Nanobody substitutions against a Bacillales sporulation protein

The surface this nanobody is modelled to cover, on a sporulation protein from Bacillales, is mostly helical and takes in the end of the chain. It mixes acidic and basic side chains with aliphatic and aromatic ones.

Target sequence: MNIIDQTLLYLRESLANYSENDLCKGIYEKLEANQYESEEEFVQNLSDKEMAYLDSLVERELNYAKNVGDETRVDELTEVYELLF

Starting nanobody (VHH): QVQLVESGGGLVQPGGSLRLSCVASGFTDPALRILQTGWFRQAPGKEREGLSRISGDPDGVTSYSDSVKGRFTISRDNAKNTVYLQMNSLKPEDTAVYYCARTVLNEDTPKRKIYWGQGTQVTVSS

The two are predicted to dock like this:
């Protein structure tokens, strides 16, 4: 499993923690479809509101991972965070 | 009218330091949410390269490309509407035009949009 697949798996787990709204459900459904060759392609299919929600979620999770010293999670989340620019 | 203006570029010797500033103006519409502000560079004949960014949230989450980690530091001063890039240990390969960019969400439309500055030249040469 390549680094892109691992990042998508982590993102799926993070979304499950915040699954109470329509934006989160929409992002999760697109991720579940698994129709993308890359994280870039996945992000390109998000709505602007979905991208903003995901950006906020990843930022929060990235801050937490940095504070507890989880370097693997920091690397994975940073890759996604950079795509959301 | 929204605008980003870079400054602080110039000629510097290898091993030197520069601090770039990106002054933002006109992002005053309450419907606009600033998602991030970042620094990019483009050397002649190369593709534009992302270097660093800082999130718009109060926590100010930062990230860096591998090419500049440990040498460059992004920071901001919200009172001055300014984002900085401190560049240390400069090398000739850092020679490029440096651009500030900002992504915002208009919460009413909703649409994301990237705004770019006009760039500032940095030259690292003996």
């Amino acid at each position: 499993m390549n680094i892109i697949d691992q990042t998508l798996l982590y993102l799926r787990e993070s979304l499950a923690n915040y699954s109470e709204n329509d934006l989160c459900k929409g992002i999760y459904e697109k991720l579940e479809a698994n129709q993308y060759e890359s994280e870039e392609e996945f992000v390109q299919n998000l709505s602007d509101k979905e991208m903003a929600y995901l950006d906020s979620l990843v930022e929060r999770e990235l801050n937490y991972a940095k504070n507890v010293g989880d370097e693997t999670r920091v690397d994975e989340l940073t890759e996604v965070y950079e795509l959301l620019f | 009218q929204v605008q980003l203006v870079e400054s602080g570029g110039g000629l510097v010797q290898p091993g030197g330091s520069l601090r770039l500033s990106c002054v933002a103006s006109g992002f005053t519409d309450p419907a606009l949410r600033i998602l991030q502000t970042g620094w990019f560079r483009q050397a002649p004949g190369k593709e534009r390269e992302g270097l660093s960014r800082i999130s718009g949230d109060p926590d100010g989450v930062t990230s860096y490309s591998d090419s500049v980690k440990g040498r460059f530091t992004i920071s901001r001063d919200n009172a001055k509407n300014t984002v900085y890039l401190q560049m240390n240990s400069l090398k000739p390969e850092d020679t490029a035009v440096y651009y500030c960019a900002r992504t915002v969400l208009n919460e009413d439309t909703p649409k994301r949009k990237i705004y770019w500055g006009q760039g500032t030249q940095v030259t690292v040469s003996s």

All structures and outcomes here are computed predictions, untested by experiment. Residues are numbered sequentially along each chain, without an antibody numbering scheme. Each step makes substitutions in the baseline, the best binder so far, and is compared with it.

1. What happens if R112K exchanges one positive side chain for another in the binder's CDR3? The variant ranks worse. Lysine keeps the charge but offers fewer hydrogen-bond donors than arginine. Neither this variant nor the start is placed reliably on the target, so no particular contact can be blamed.

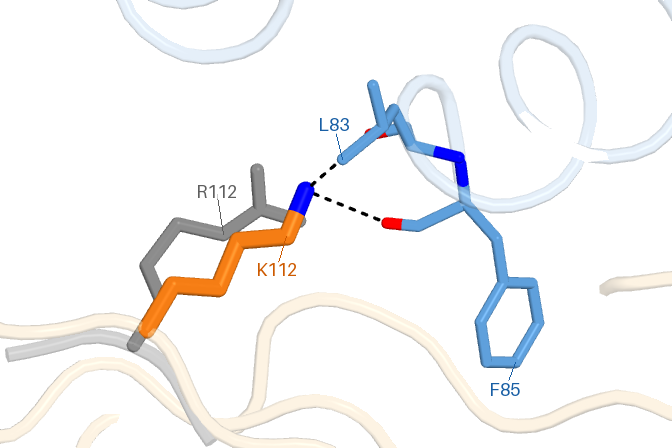
R112K with target L83 and F85, the old binder laid onto the new pose; the old side chain is gray, the new one orange and target residues blue. Here and below, any dashes link polar atoms that lie close in one sampled model; the text counts only contacts that most of the models share.

2. Suppose we combine V61E in CDR2 with R112W? The calculation disfavors the pair. Adding an acid and replacing a base with a large aromatic ring makes the binder more negative, but with its placement uncertain, we cannot tell whether charge or shape matters.

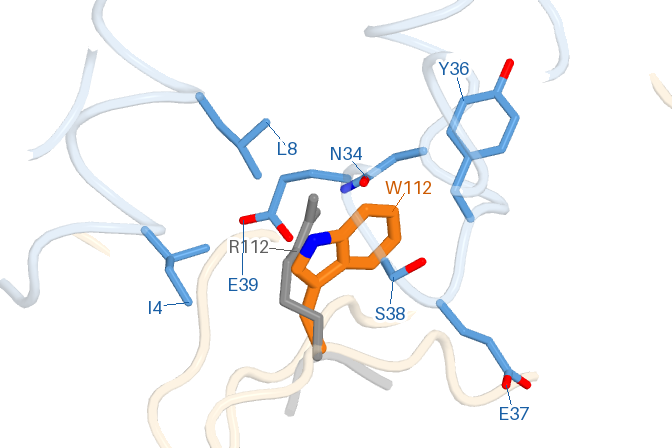
R112W with target I4, L8, N34 and Y36 to E39, the old binder laid onto the new pose.

3. How does CDR2 take R53I together with T62D? This combination underperforms in silico. A long cation becomes a branched hydrocarbon and a hydroxyl gives way to a carboxylate, with no dependable interface to explain the result.

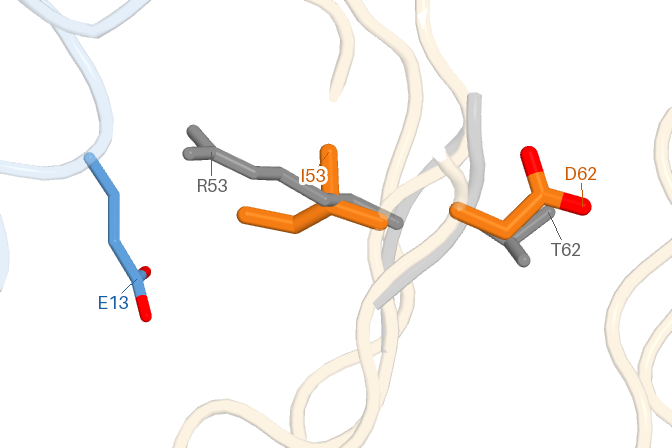
R53I and T62D with target E13, the old binder overlaid on the new pose.

4. What about Q36Y in CDR1 with D59S in CDR2? Together they are expected to hurt. One swaps an amide for a ring and the other removes a negative charge, yet the binder's position stays unresolved.

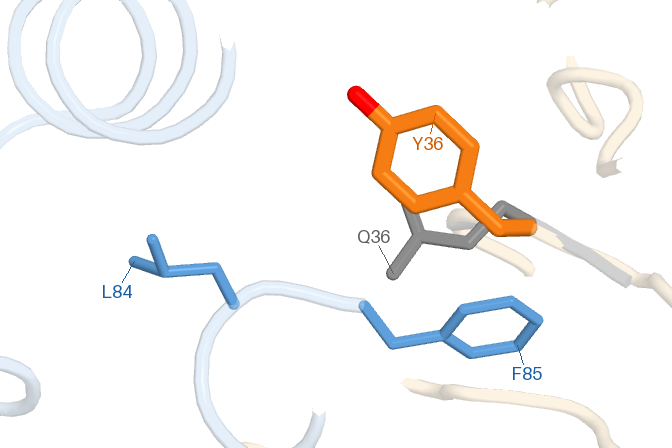
Q36Y with target L84 and F85, in the same kind of overlay.

5. What does G38K do in CDR1? It is predicted to be harmful. A long, charged side chain needs room that glycine does not, so crowding is conceivable, although the modelled complex is too uncertain to show it.

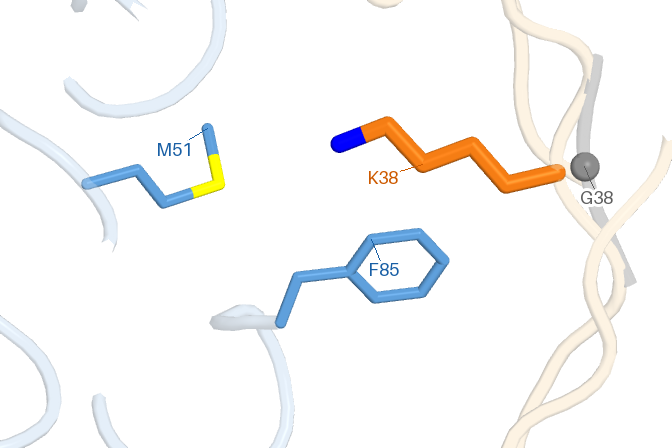
An overlay of G38K with target M51 and F85.

6. How does a neutral, polar side chain fare, in R112Q? It ranks worse. Glutamine can still form hydrogen bonds but lacks arginine's reach and charge. Again there are no trustworthy contacts to compare.

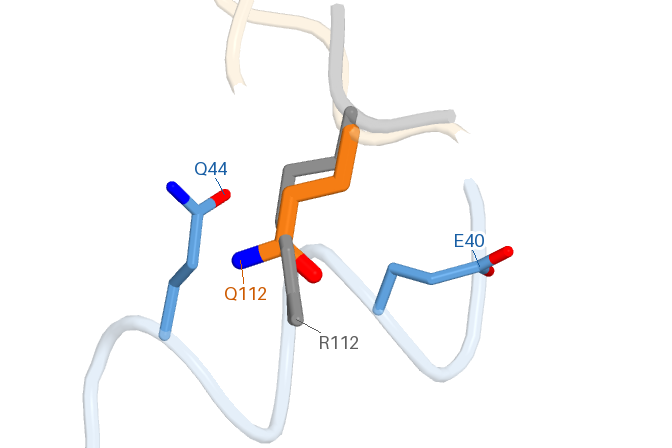
An overlay of R112Q with target E40 and Q44.

7. And if CDR3 receives tyrosines through L105Y and R112Y? The variant underperforms in silico. The rings offer broad surfaces for packing, but no convincing placement emerges, and their effects cannot be separated.

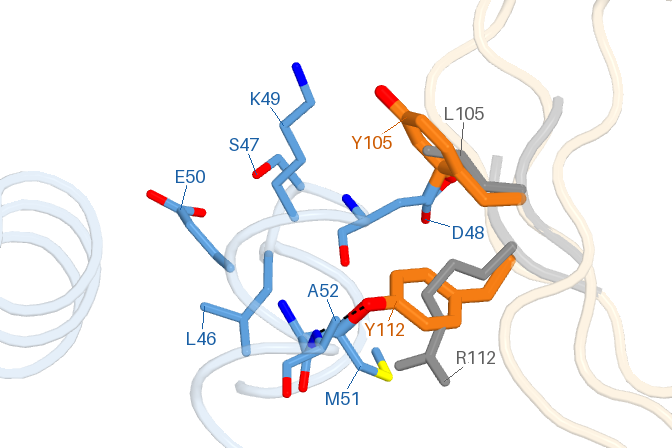
An overlay of R112Y and L105Y with target L46 to A52.

8. What follows from R53M and S55D in CDR2? The pair is disfavored by the calculation. The loop loses a base and gains an acid, which could be awkward near target carboxylates, but the geometry is too doubtful to establish that.

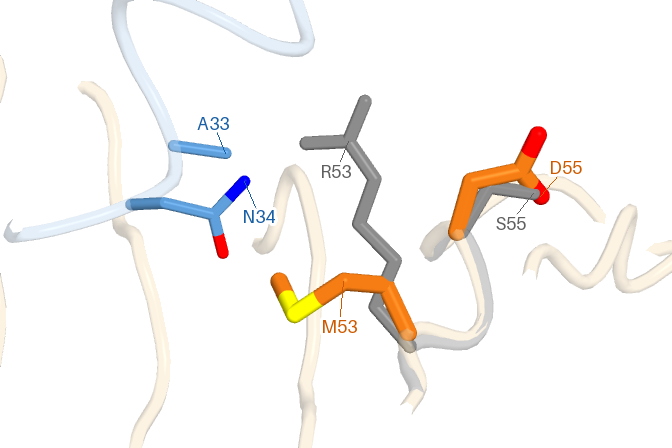
An overlay of R53M and S55D with target A33 and N34.

9. What if aromatic rings replace arginines, with R33Y in CDR1 and R112F? This is expected to hurt, so the start remains our baseline. Positive charge and hydrogen-bond donors are traded for ring surface, with no reliable contacts to account for the outcome.

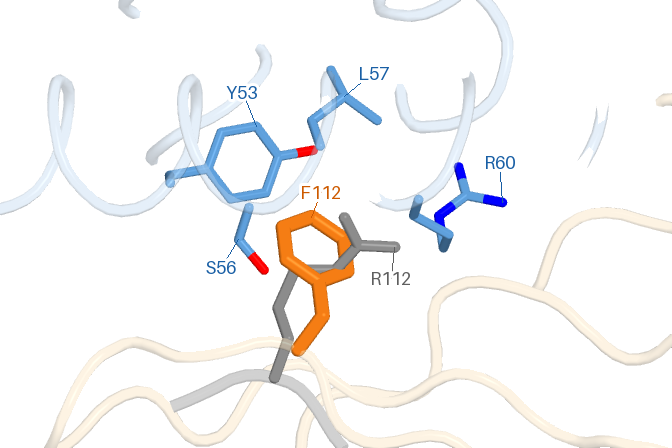
An overlay of R112F with target Y53, S56, L57 and R60.

10. How does D59L in CDR2 fare alongside L105Y in CDR3? The pair outperforms the start in silico, and both substitutions enter the baseline. The binder now has a credible position: its Y105 lies against target D48, K49 and A52, while its L59 grazes target E59 and N63. The tyrosine may supply a broad contact with the helix, and losing the aspartate may ease repulsion from target E59. Neither change is tested alone, so the credit belongs to the pair.

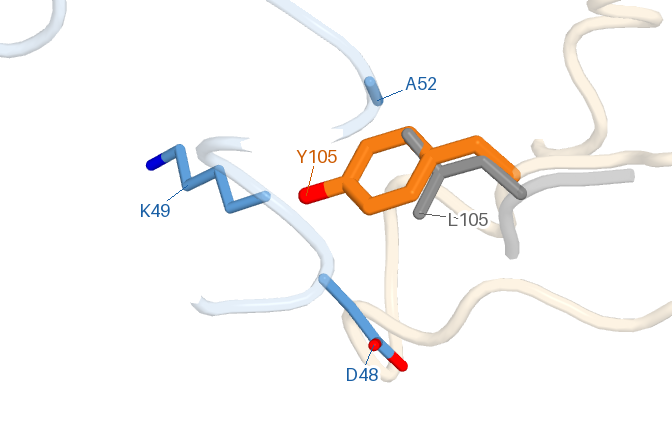
L105Y with target D48, K49 and A52.

11. What comes of Q36V in CDR1 with A101M in CDR3? The variant ranks far worse. In the baseline, binder Q36 and A101 both rest against the target's terminal F85; after the change, the binder cannot be placed with confidence. Shortening one side chain and lengthening the other plausibly spoils the fit around that ring, though either could be responsible.

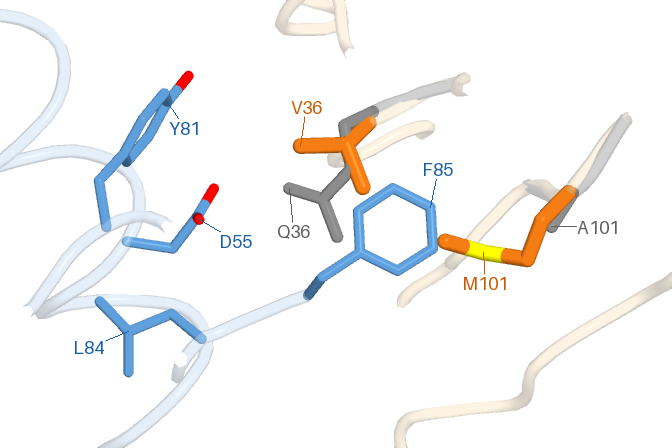
Q36V and A101M with target D55, Y81, L84 and F85, the variant laid onto the earlier pose.

12. Now take G38A in CDR1 with P110N in CDR3: what would you expect? The calculation disfavors them. Binder A38 presses on target F85, which glycine only brushed, and binder N110 skims target K49 as well as the D48 that proline grazed. Binder V61 also gains contact with target Y81. However, binder A101 loses its packing against target F85, and binder R112 loses its hydrogen bond to that residue's backbone. These losses may outweigh the gains.

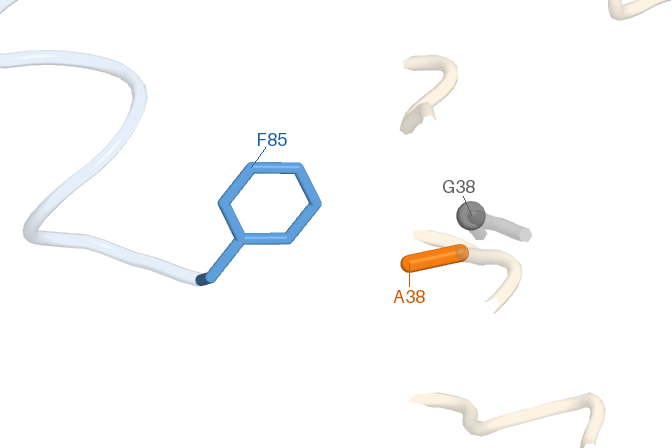
G38A with target F85.

13. What does D57S do in CDR2? It ranks far better and joins the baseline. Binder D57 sat close to target E59, acid against acid, whereas serine forms a hydrogen bond with that glutamate. Turning repulsion into attraction is the likely explanation. Elsewhere, binder L35 now meets target D55, binder Q36 hydrogen-bonds to the backbone of target Y81, and binder R53 trades packing against Y81 for a salt bridge with target E82.

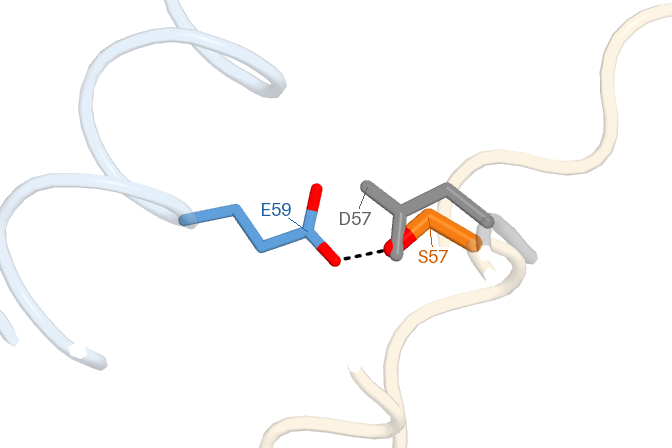
D57S with target E59.

14. How does R112Y behave on its own in this baseline? It is predicted to be very harmful. Binder R112 lies along target D48 and M51, makes a backbone hydrogen bond with D48, and hydrogen-bonds to the backbone of target L84 and F85. With tyrosine, the complex is no longer well defined. Arginine's long reach and positive, donor-rich tip probably suit the oxygens at the target's chain end in a way tyrosine cannot match.

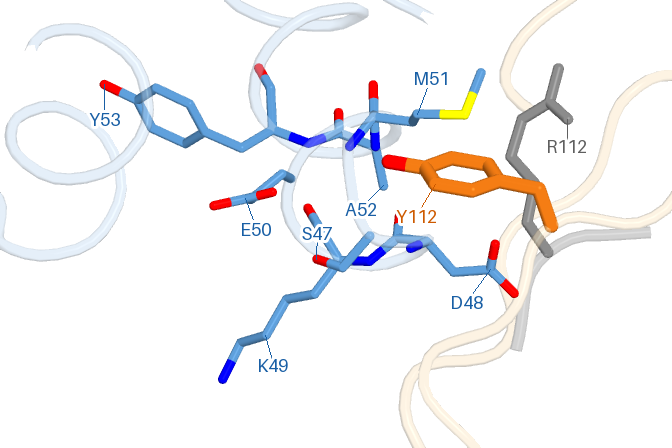
R112Y with target S47 to Y53, the variant laid onto the earlier pose.

15. What about L59I together with R112T? This variant underperforms badly in silico. Binder L59 had rested against target E59 and N63, and binder R112 had linked target D48 to the chain end; now the placement is unreliable. Threonine seems too short for that span, although isoleucine's different branching may also contribute.

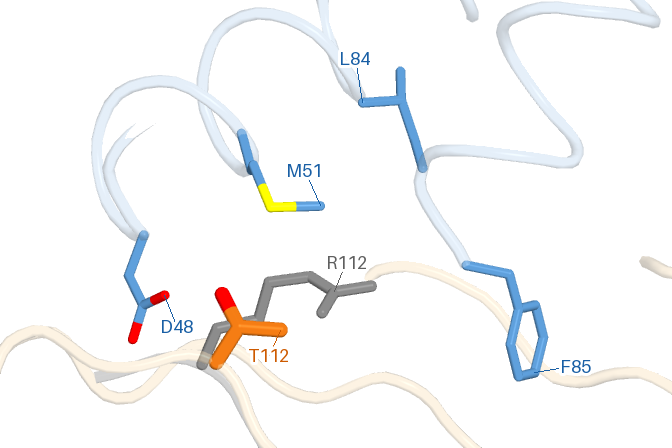
R112T with target D48, M51, L84 and F85, the variant laid onto the earlier pose.

16. Suppose S57F puts a ring into CDR2? The calculation strongly disfavors it. Phenylalanine contacts target D55, S56 and E59 but cannot make serine's hydrogen bond to E59. Binder G60 and V61 gain backbone hydrogen bonds to that glutamate, and binder Q36 gains packing against target D55. Meanwhile, binder R33 loses its hydrogen bond to target S56, and binder L35 leaves target D55. A bulky nonpolar group apparently suits this polar patch poorly, despite the new contacts.

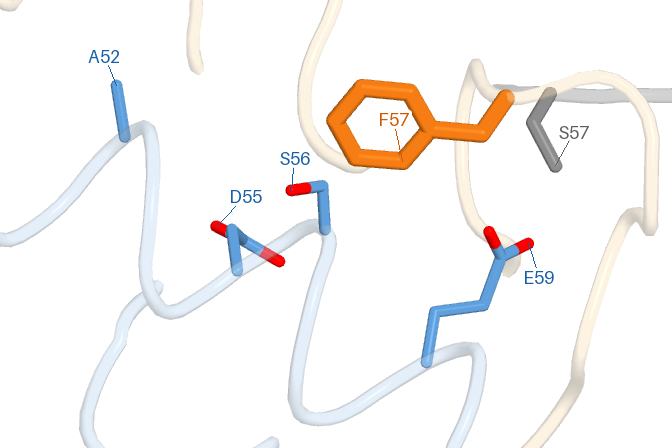
S57F with target A52, D55, S56 and E59.

17. What is the effect of T37M in CDR1 with P110D in CDR3? The pair ranks about the same, and the baseline stays. Binder residue 37 only brushes target F85 in either form. Where binder P110 grazed target D48, aspartate lies against target K49 and forms a salt bridge. Perhaps that attraction merely repays the cost of displacing water and losing proline's rigidity.

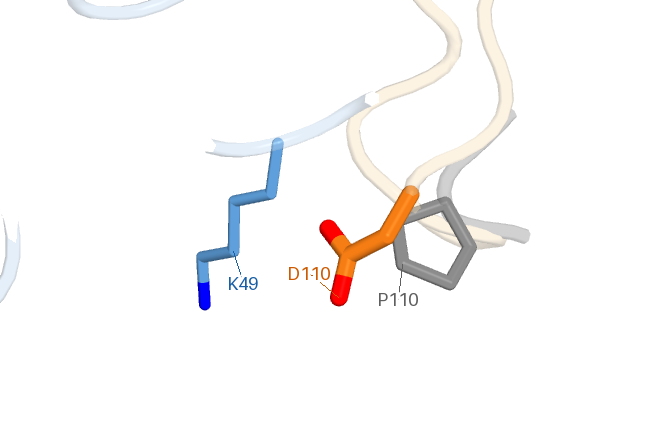
P110D with target K49.

18. And T37M alone? It is predicted to be harmless, ranking about level with the baseline, and is not carried forward. Methionine, like threonine, makes only glancing contact with target F85. Comparison with the previous step suggests that P110D also adds little.

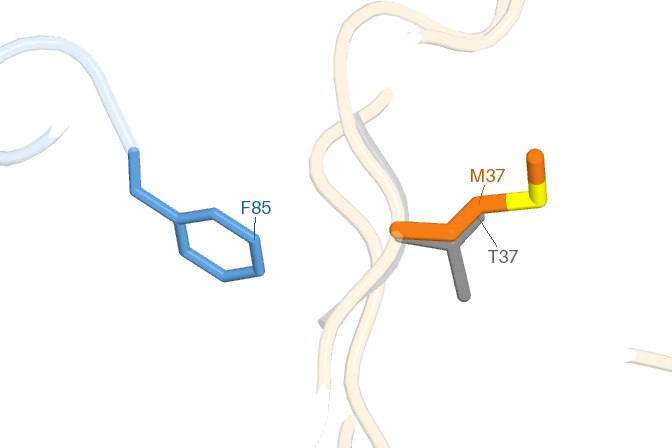
T37M with target F85.

The best design is that of step 13, carrying D57S, D59L and L105Y. It ranks far better than the start and has a confidently predicted interface.

Final sequence: QVQLVESGGGLVQPGGSLRLSCVASGFTDPALRILQTGWFRQAPGKEREGLSRISGSPLGVTSYSDSVKGRFTISRDNAKNTVYLQMNSLKPEDTAVYYCARTVYNEDTPKRKIYWGQGTQVTVSS

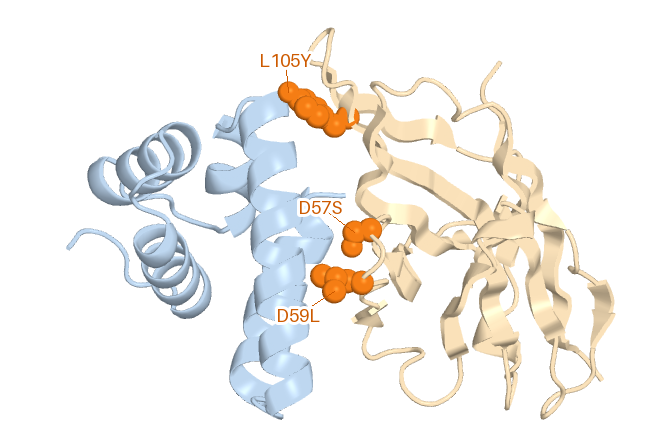
The final complex, with the target pale blue, the binder pale orange and side chains that differ from the start as orange spheres.

What, then, does this target want from a binder? The predictions favor a close fit around target F85, supplied by binder Q36, F40, R53, A101, T103 and I114, with R53 also pairing with target E82. They favor arginine at binder position 112, reaching from target D48 and M51 to the terminal backbone. Tyrosine at 105 covers target D48, K49 and A52, and is favored jointly with leucine at 59.

Around target E59, the predictions favor an uncharged stretch of CDR2: small hydroxyl side chains at binder 55 and 57 for hydrogen bonding, with aliphatic L59 and V61 alongside. Further hydrogen bonds join binder R33 to target S56, binder Q36 to target D55, and the backbone of binder T62 to target K66.

The calculations argue against an acid or a bulky ring at binder 57, against replacing R112, and, on evidence mostly from paired substitutions, against reshaping positions 36, 38 and 101 around target F85. They also favor judging each new contact by what the rest of the interface gives up to make it.